Antibody Fv variants against an actinomycete single-stranded DNA-binding protein

The target, a single-stranded DNA-binding protein from Actinomycetes: MTDSTITVRGWLGADVQLRAAAGVPVASFRLACTPRRFNRRTETWSDGLTQWYTVSAWRGLADNCAASLRRGDPVVVHGRLEARTYVNANGVEVLSLEIDALHVGHDLSRGTTVFTRAPRSEPDTAASEAATPEAAA

The starting Fv: VH: QVQLQESGPGLVKPSQTLSLTCSFSGFSINSFGVVVGWIRQPSGKGLEWLAYIFWDDIKQYNPSLKSRLTISKDTSKNQVSLKITSVTAADTAVYFCARDYWGPLDYWGQGTLVTVSS VL: DIQMTQSTSSLSASVGDRVTITCRASQRIYNFLAWYQQKPGKAVKLLIYYASLLQSGVPSRFSGSGSGTDYTLTISSLQQEDFATYFCQQTYTPPLTFGQGTKLEIK

Binder residues are marked HC or LC for heavy or light chain, and numbering is sequential along each chain, not by an antibody scheme. All structures and binding effects here are computed, not measured, and may be mistaken.

The site is mostly strand, with a small loop at target Ala22 and Gly23. HC Val35, Tyr52, Phe54 and Asp100 gather around the alanine with LC Leu96, while LC Pro94 lies against the glycine. HC Trp55 and Trp102 both meet target Trp58, HC Asp56 pairs with target Arg59, and HC Phe32 rests on target Arg80, Leu81, Glu82 and Asp100.

The first variant combines HC N30S, Y52W and D56G, which on this prediction would make binding weaker. HC Asn30 only grazes the target, but glycine cannot keep the salt bridge to target Arg59, and tryptophan may crowd target Ala22. No reliable pose emerges to test either idea, and the starting design stays.

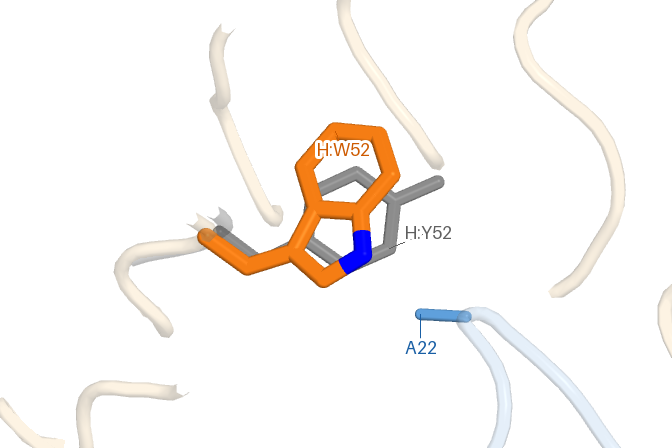
HC Y52W near target Ala22, laid onto the earlier pose, with the old side chain gray, the new one orange and the target blue. Throughout, dashed lines are the polar contacts of just the one model drawn; the text counts only contacts that most of the models share.

If the binder takes on HC Y52W and LC Y92A, its engagement will likely be impaired, so neither is kept. LC Tyr92 only brushes target Ala20, Gly23 and Val24. The variant cannot be placed confidently, but suspicion falls again on the larger ring beside target Ala22.

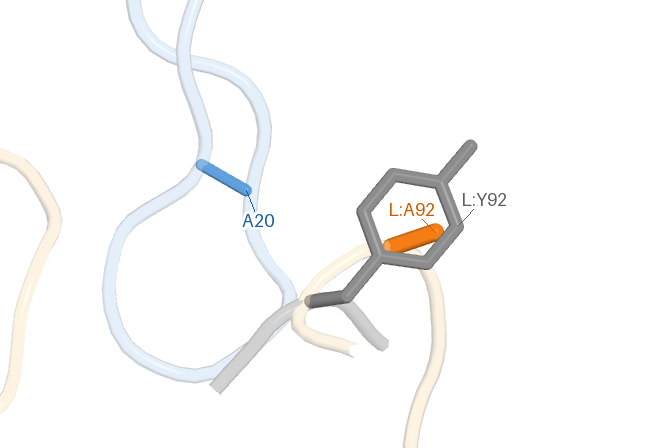
LC Y92A beside target Ala20.

Put simply, HC F32K with HC D100M is predicted to make the binder stick less tightly, and both are dropped. HC Asp100 hydrogen-bonds to the backbone of target Ala22, a job methionine's side chain is poorly equipped for, while lysine would bring positive charge near target Arg80. With the pose uncertain, either could be responsible.

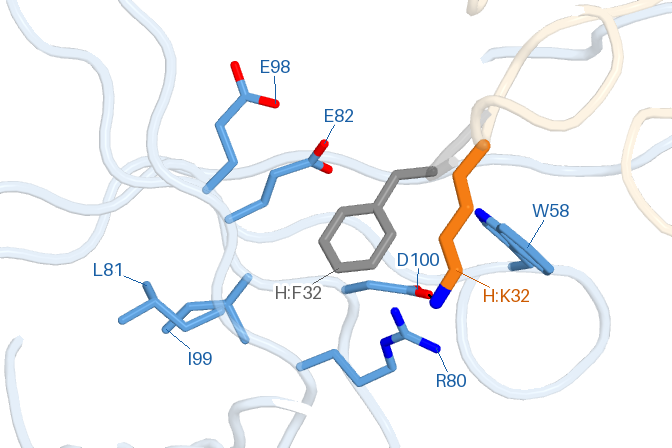
HC F32K among target Trp58, Arg80, Glu82 and Asp100.

In the variant with HC G33W and LC P94Y, the modelled interaction is weakened, and the start remains the best design so far. HC Gly33 just reaches target Trp58, and LC Pro94 sits against target Gly23. Large aromatic rings may not fit in either place, though there is no dependable structure to show it.

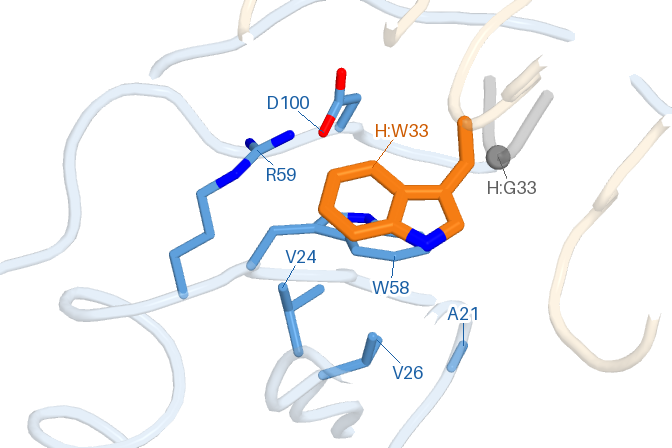
HC G33W laid onto the earlier pose, near target Val24, Val26, Trp58 and Arg59.

For HC F32V, HC F54I and LC F32W together, the prediction is unfavorable, and none is retained. Three contacting rings change at once, including HC Phe54 on target Ala22, Val24 and Arg59, and LC Phe32 on target Arg19 and Ala20. The new shapes may cover these surfaces less well, but their positions are unresolved.

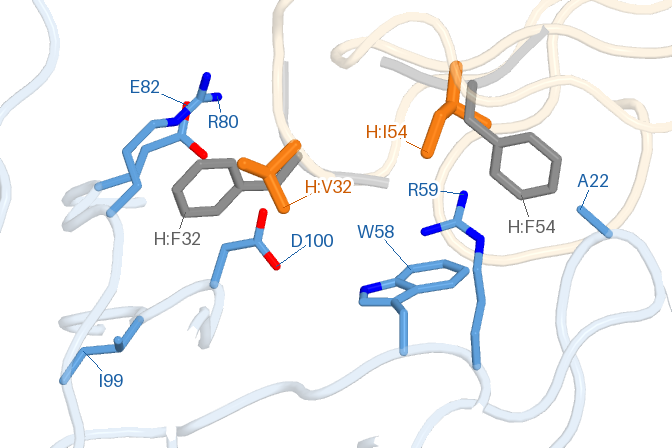
HC F32V and F54I laid onto the earlier pose, with target Ala22, Arg59, Arg80 and Glu82.

On this prediction, HC V35S with LC F32I and Y92H would weaken binding, so the start stands. Serine would put a hydroxyl where valine meets the methyl of target Ala22, and isoleucine removes the flat ring against target Arg19 and Ala20. Poorer nonpolar packing is plausible, although no firm pose confirms it.

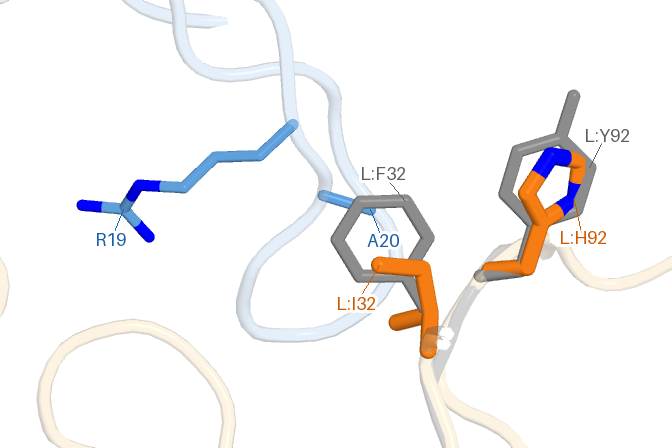
LC F32I and Y92H laid onto the earlier pose, beside target Arg19 and Ala20.

With HC F54M, HC W102S and LC T91Q, engagement will likely suffer, and the set is discarded. HC Trp102 lies on target Ser56 and Trp58, a surface serine could hardly cover, and methionine removes a ring from target Ala22. The hydrogen bonds from HC Trp102 to target Arg19 and LC Thr91 to target Gly23 use the binder's backbone, but the model is too uncertain to say whether they survive.

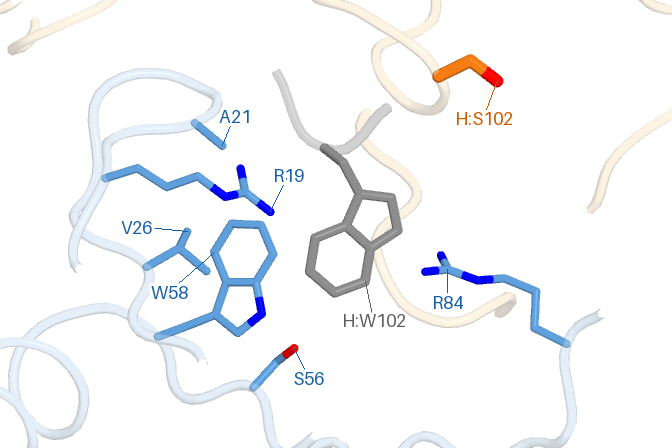
HC W102S laid onto the earlier pose, with target Arg19, Val26, Ser56 and Trp58.

HC S31R with HC Y52V is expected to loosen the binder's hold, and neither goes forward. HC Ser31 makes only glancing contact with target Glu82. Arginine could in principle pair with that carboxylate, but no trustworthy pose shows it, and valine may be too short to reach target Ala22 as tyrosine does.

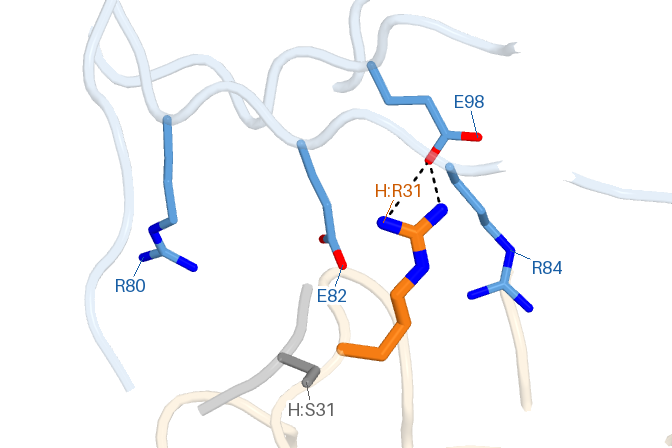
HC S31R near target Arg80, Glu82, Arg84 and Glu98.

In the LC F32Y and P94E variant, the computed interaction is weakened, leaving the start in place. Tyrosine retains a ring for target Arg19 and Ala20, whereas glutamate puts a flexible, charged side chain where proline meets target Gly23. The latter looks more disruptive, though the binding geometry is undetermined.

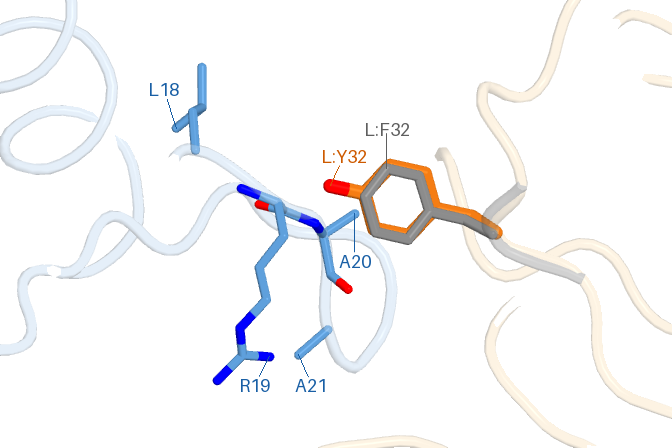
LC F32Y laid onto the earlier pose, alongside target Leu18 to Ala21.

The pairing of HC F32I and W102E is predicted to be unfavorable and is set aside. Isoleucine is still hydrophobic, but glutamate offers a charge in place of the indole against target Ser56 and Trp58. Losing that packing is a reasonable guess in the absence of a convincing pose.

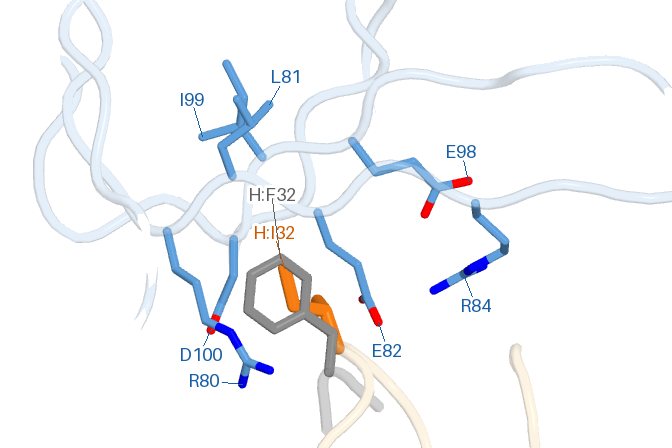
HC F32I near target Arg80, Glu82, Arg84 and Asp100.

On this prediction, HC F32I with LC F32Y would make binding stronger, and this becomes the best design so far. HC Ile32 gives up packing against target Arg80 and Leu81, keeps Glu82 and Asp100, and gains a hydrogen bond from its own backbone to target Glu82. LC Tyr32 stays on target Arg19 and Ala20 and adds a hydrogen bond to the Ala20 backbone. These gains apparently outweigh the lost backbone bond between LC Thr91 and target Gly23. Each replacement appears earlier with a different partner, which points to LC P94E and HC W102E as the likely liabilities there.

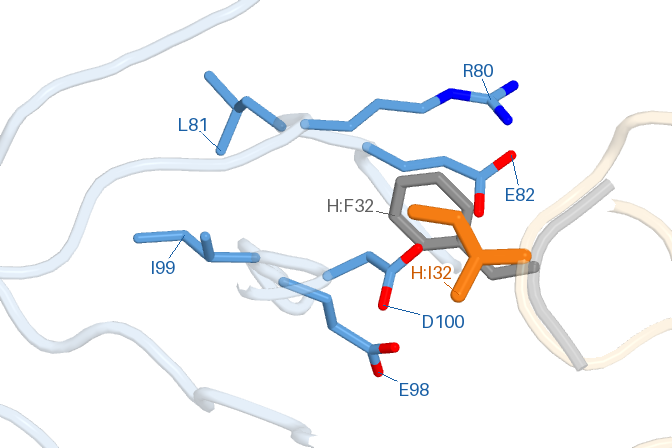
HC F32I with target Arg80, Leu81, Glu82 and Asp100.

If that design takes on HC I32S, HC I58Y and LC Y92S, its engagement will likely be greatly enhanced, and all three are carried forward. HC Ser32 keeps the backbone bond to target Glu82 and the packing against target Asp100, so neither requires a large side chain. HC Tyr58 lies on target Arg59 as isoleucine did, while HC Phe54 loses contact with that arginine. LC Ser92 only skims target Gly23. An aromatic face may suit the guanidinium better, but the contacts do not explain so large a gain, and no replacement can be credited alone.

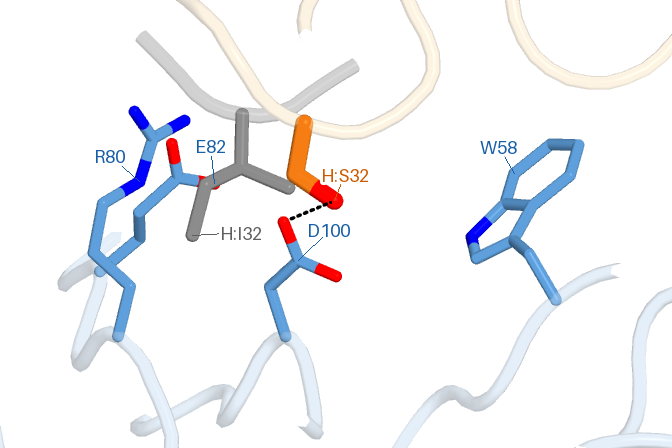
HC I32S with target Trp58, Arg80, Glu82 and Asp100.

Adding HC Y58K, HC W102P and LC Y30K is predicted to make the binder stick far less tightly, so they are rejected. HC Lys58 still touches target Arg59 but sets like charges together. HC Pro102 scarcely reaches target Arg19, has no amide hydrogen to donate, and loses both the backbone bond there and tryptophan's packing on target Val26, Ser56 and Trp58. The pose also shifts. LC position 30 has no consistent contact before or after, so the HC replacements are the likelier causes.

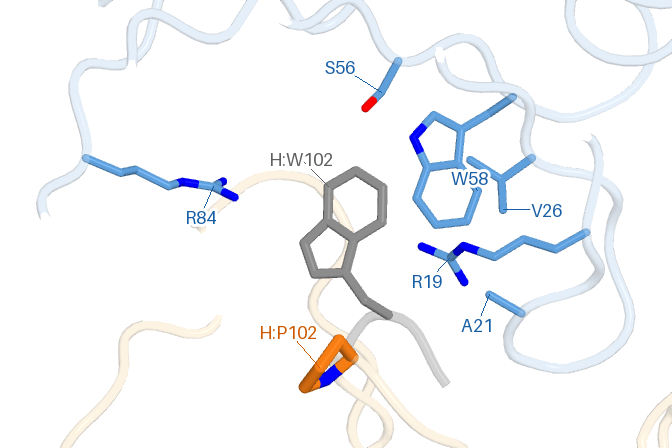
HC W102P with target Arg19, Val26, Ser56 and Trp58.

In the variant with HC S32D, HC Y101D and LC P94S, the modelled interaction is much weaker than in the best design so far, and none is adopted. Aspartate at HC 32 may be repelled by target Glu82 and Asp100. At HC 101 it may fall short of target Arg84, to which tyrosine hydrogen-bonds, and LC Ser94 lacks the ring that meets target Gly23. No credible pose separates these possibilities.

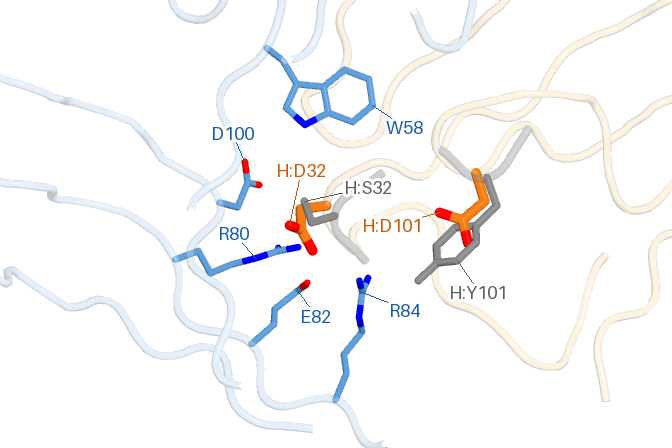
HC S32D and Y101D laid onto the earlier pose, with target Arg80, Glu82, Arg84 and Asp100.

The best design overall carries HC F32S, HC I58Y, LC F32Y and LC Y92S: VH: QVQLQESGPGLVKPSQTLSLTCSFSGFSINSSGVVVGWIRQPSGKGLEWLAYIFWDDYKQYNPSLKSRLTISKDTSKNQVSLKITSVTAADTAVYFCARDYWGPLDYWGQGTLVTVSS VL: DIQMTQSTSSLSASVGDRVTITCRASQRIYNYLAWYQQKPGKAVKLLIYYASLLQSGVPSRFSGSGSGTDYTLTISSLQQEDFATYFCQQTSTPPLTFGQGTKLEIK

It is predicted to bind far better than the start, with moderate confidence in the modelled interface.

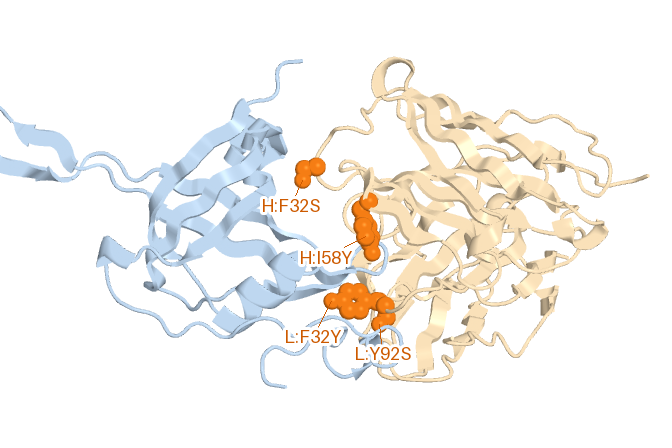
The final complex, with the target pale blue, the binder pale orange and side chains that differ from the start as orange spheres.

Because the replacements always come in groups, preferences at single positions are inferences. The predictions favor a close enclosure of target Ala22 and Gly23 by HC Val35, Tyr52, Phe54 and Asp100 and LC Pro94, with HC Trp55 and Trp102 against target Trp58. At target Arg59 they favor an acid and an aromatic ring, HC Asp56 and Tyr58. Tyrosines also suit LC 32, bonding to the backbone of target Ala20, and HC 101, reaching target Arg84. At HC 32, a small neutral residue whose backbone meets target Glu82 appears sufficient. The predictions argue against charge at HC 32, a positive residue beside target Arg59, resizing the rings around target Ala22, and giving up LC Pro94 or HC Trp102.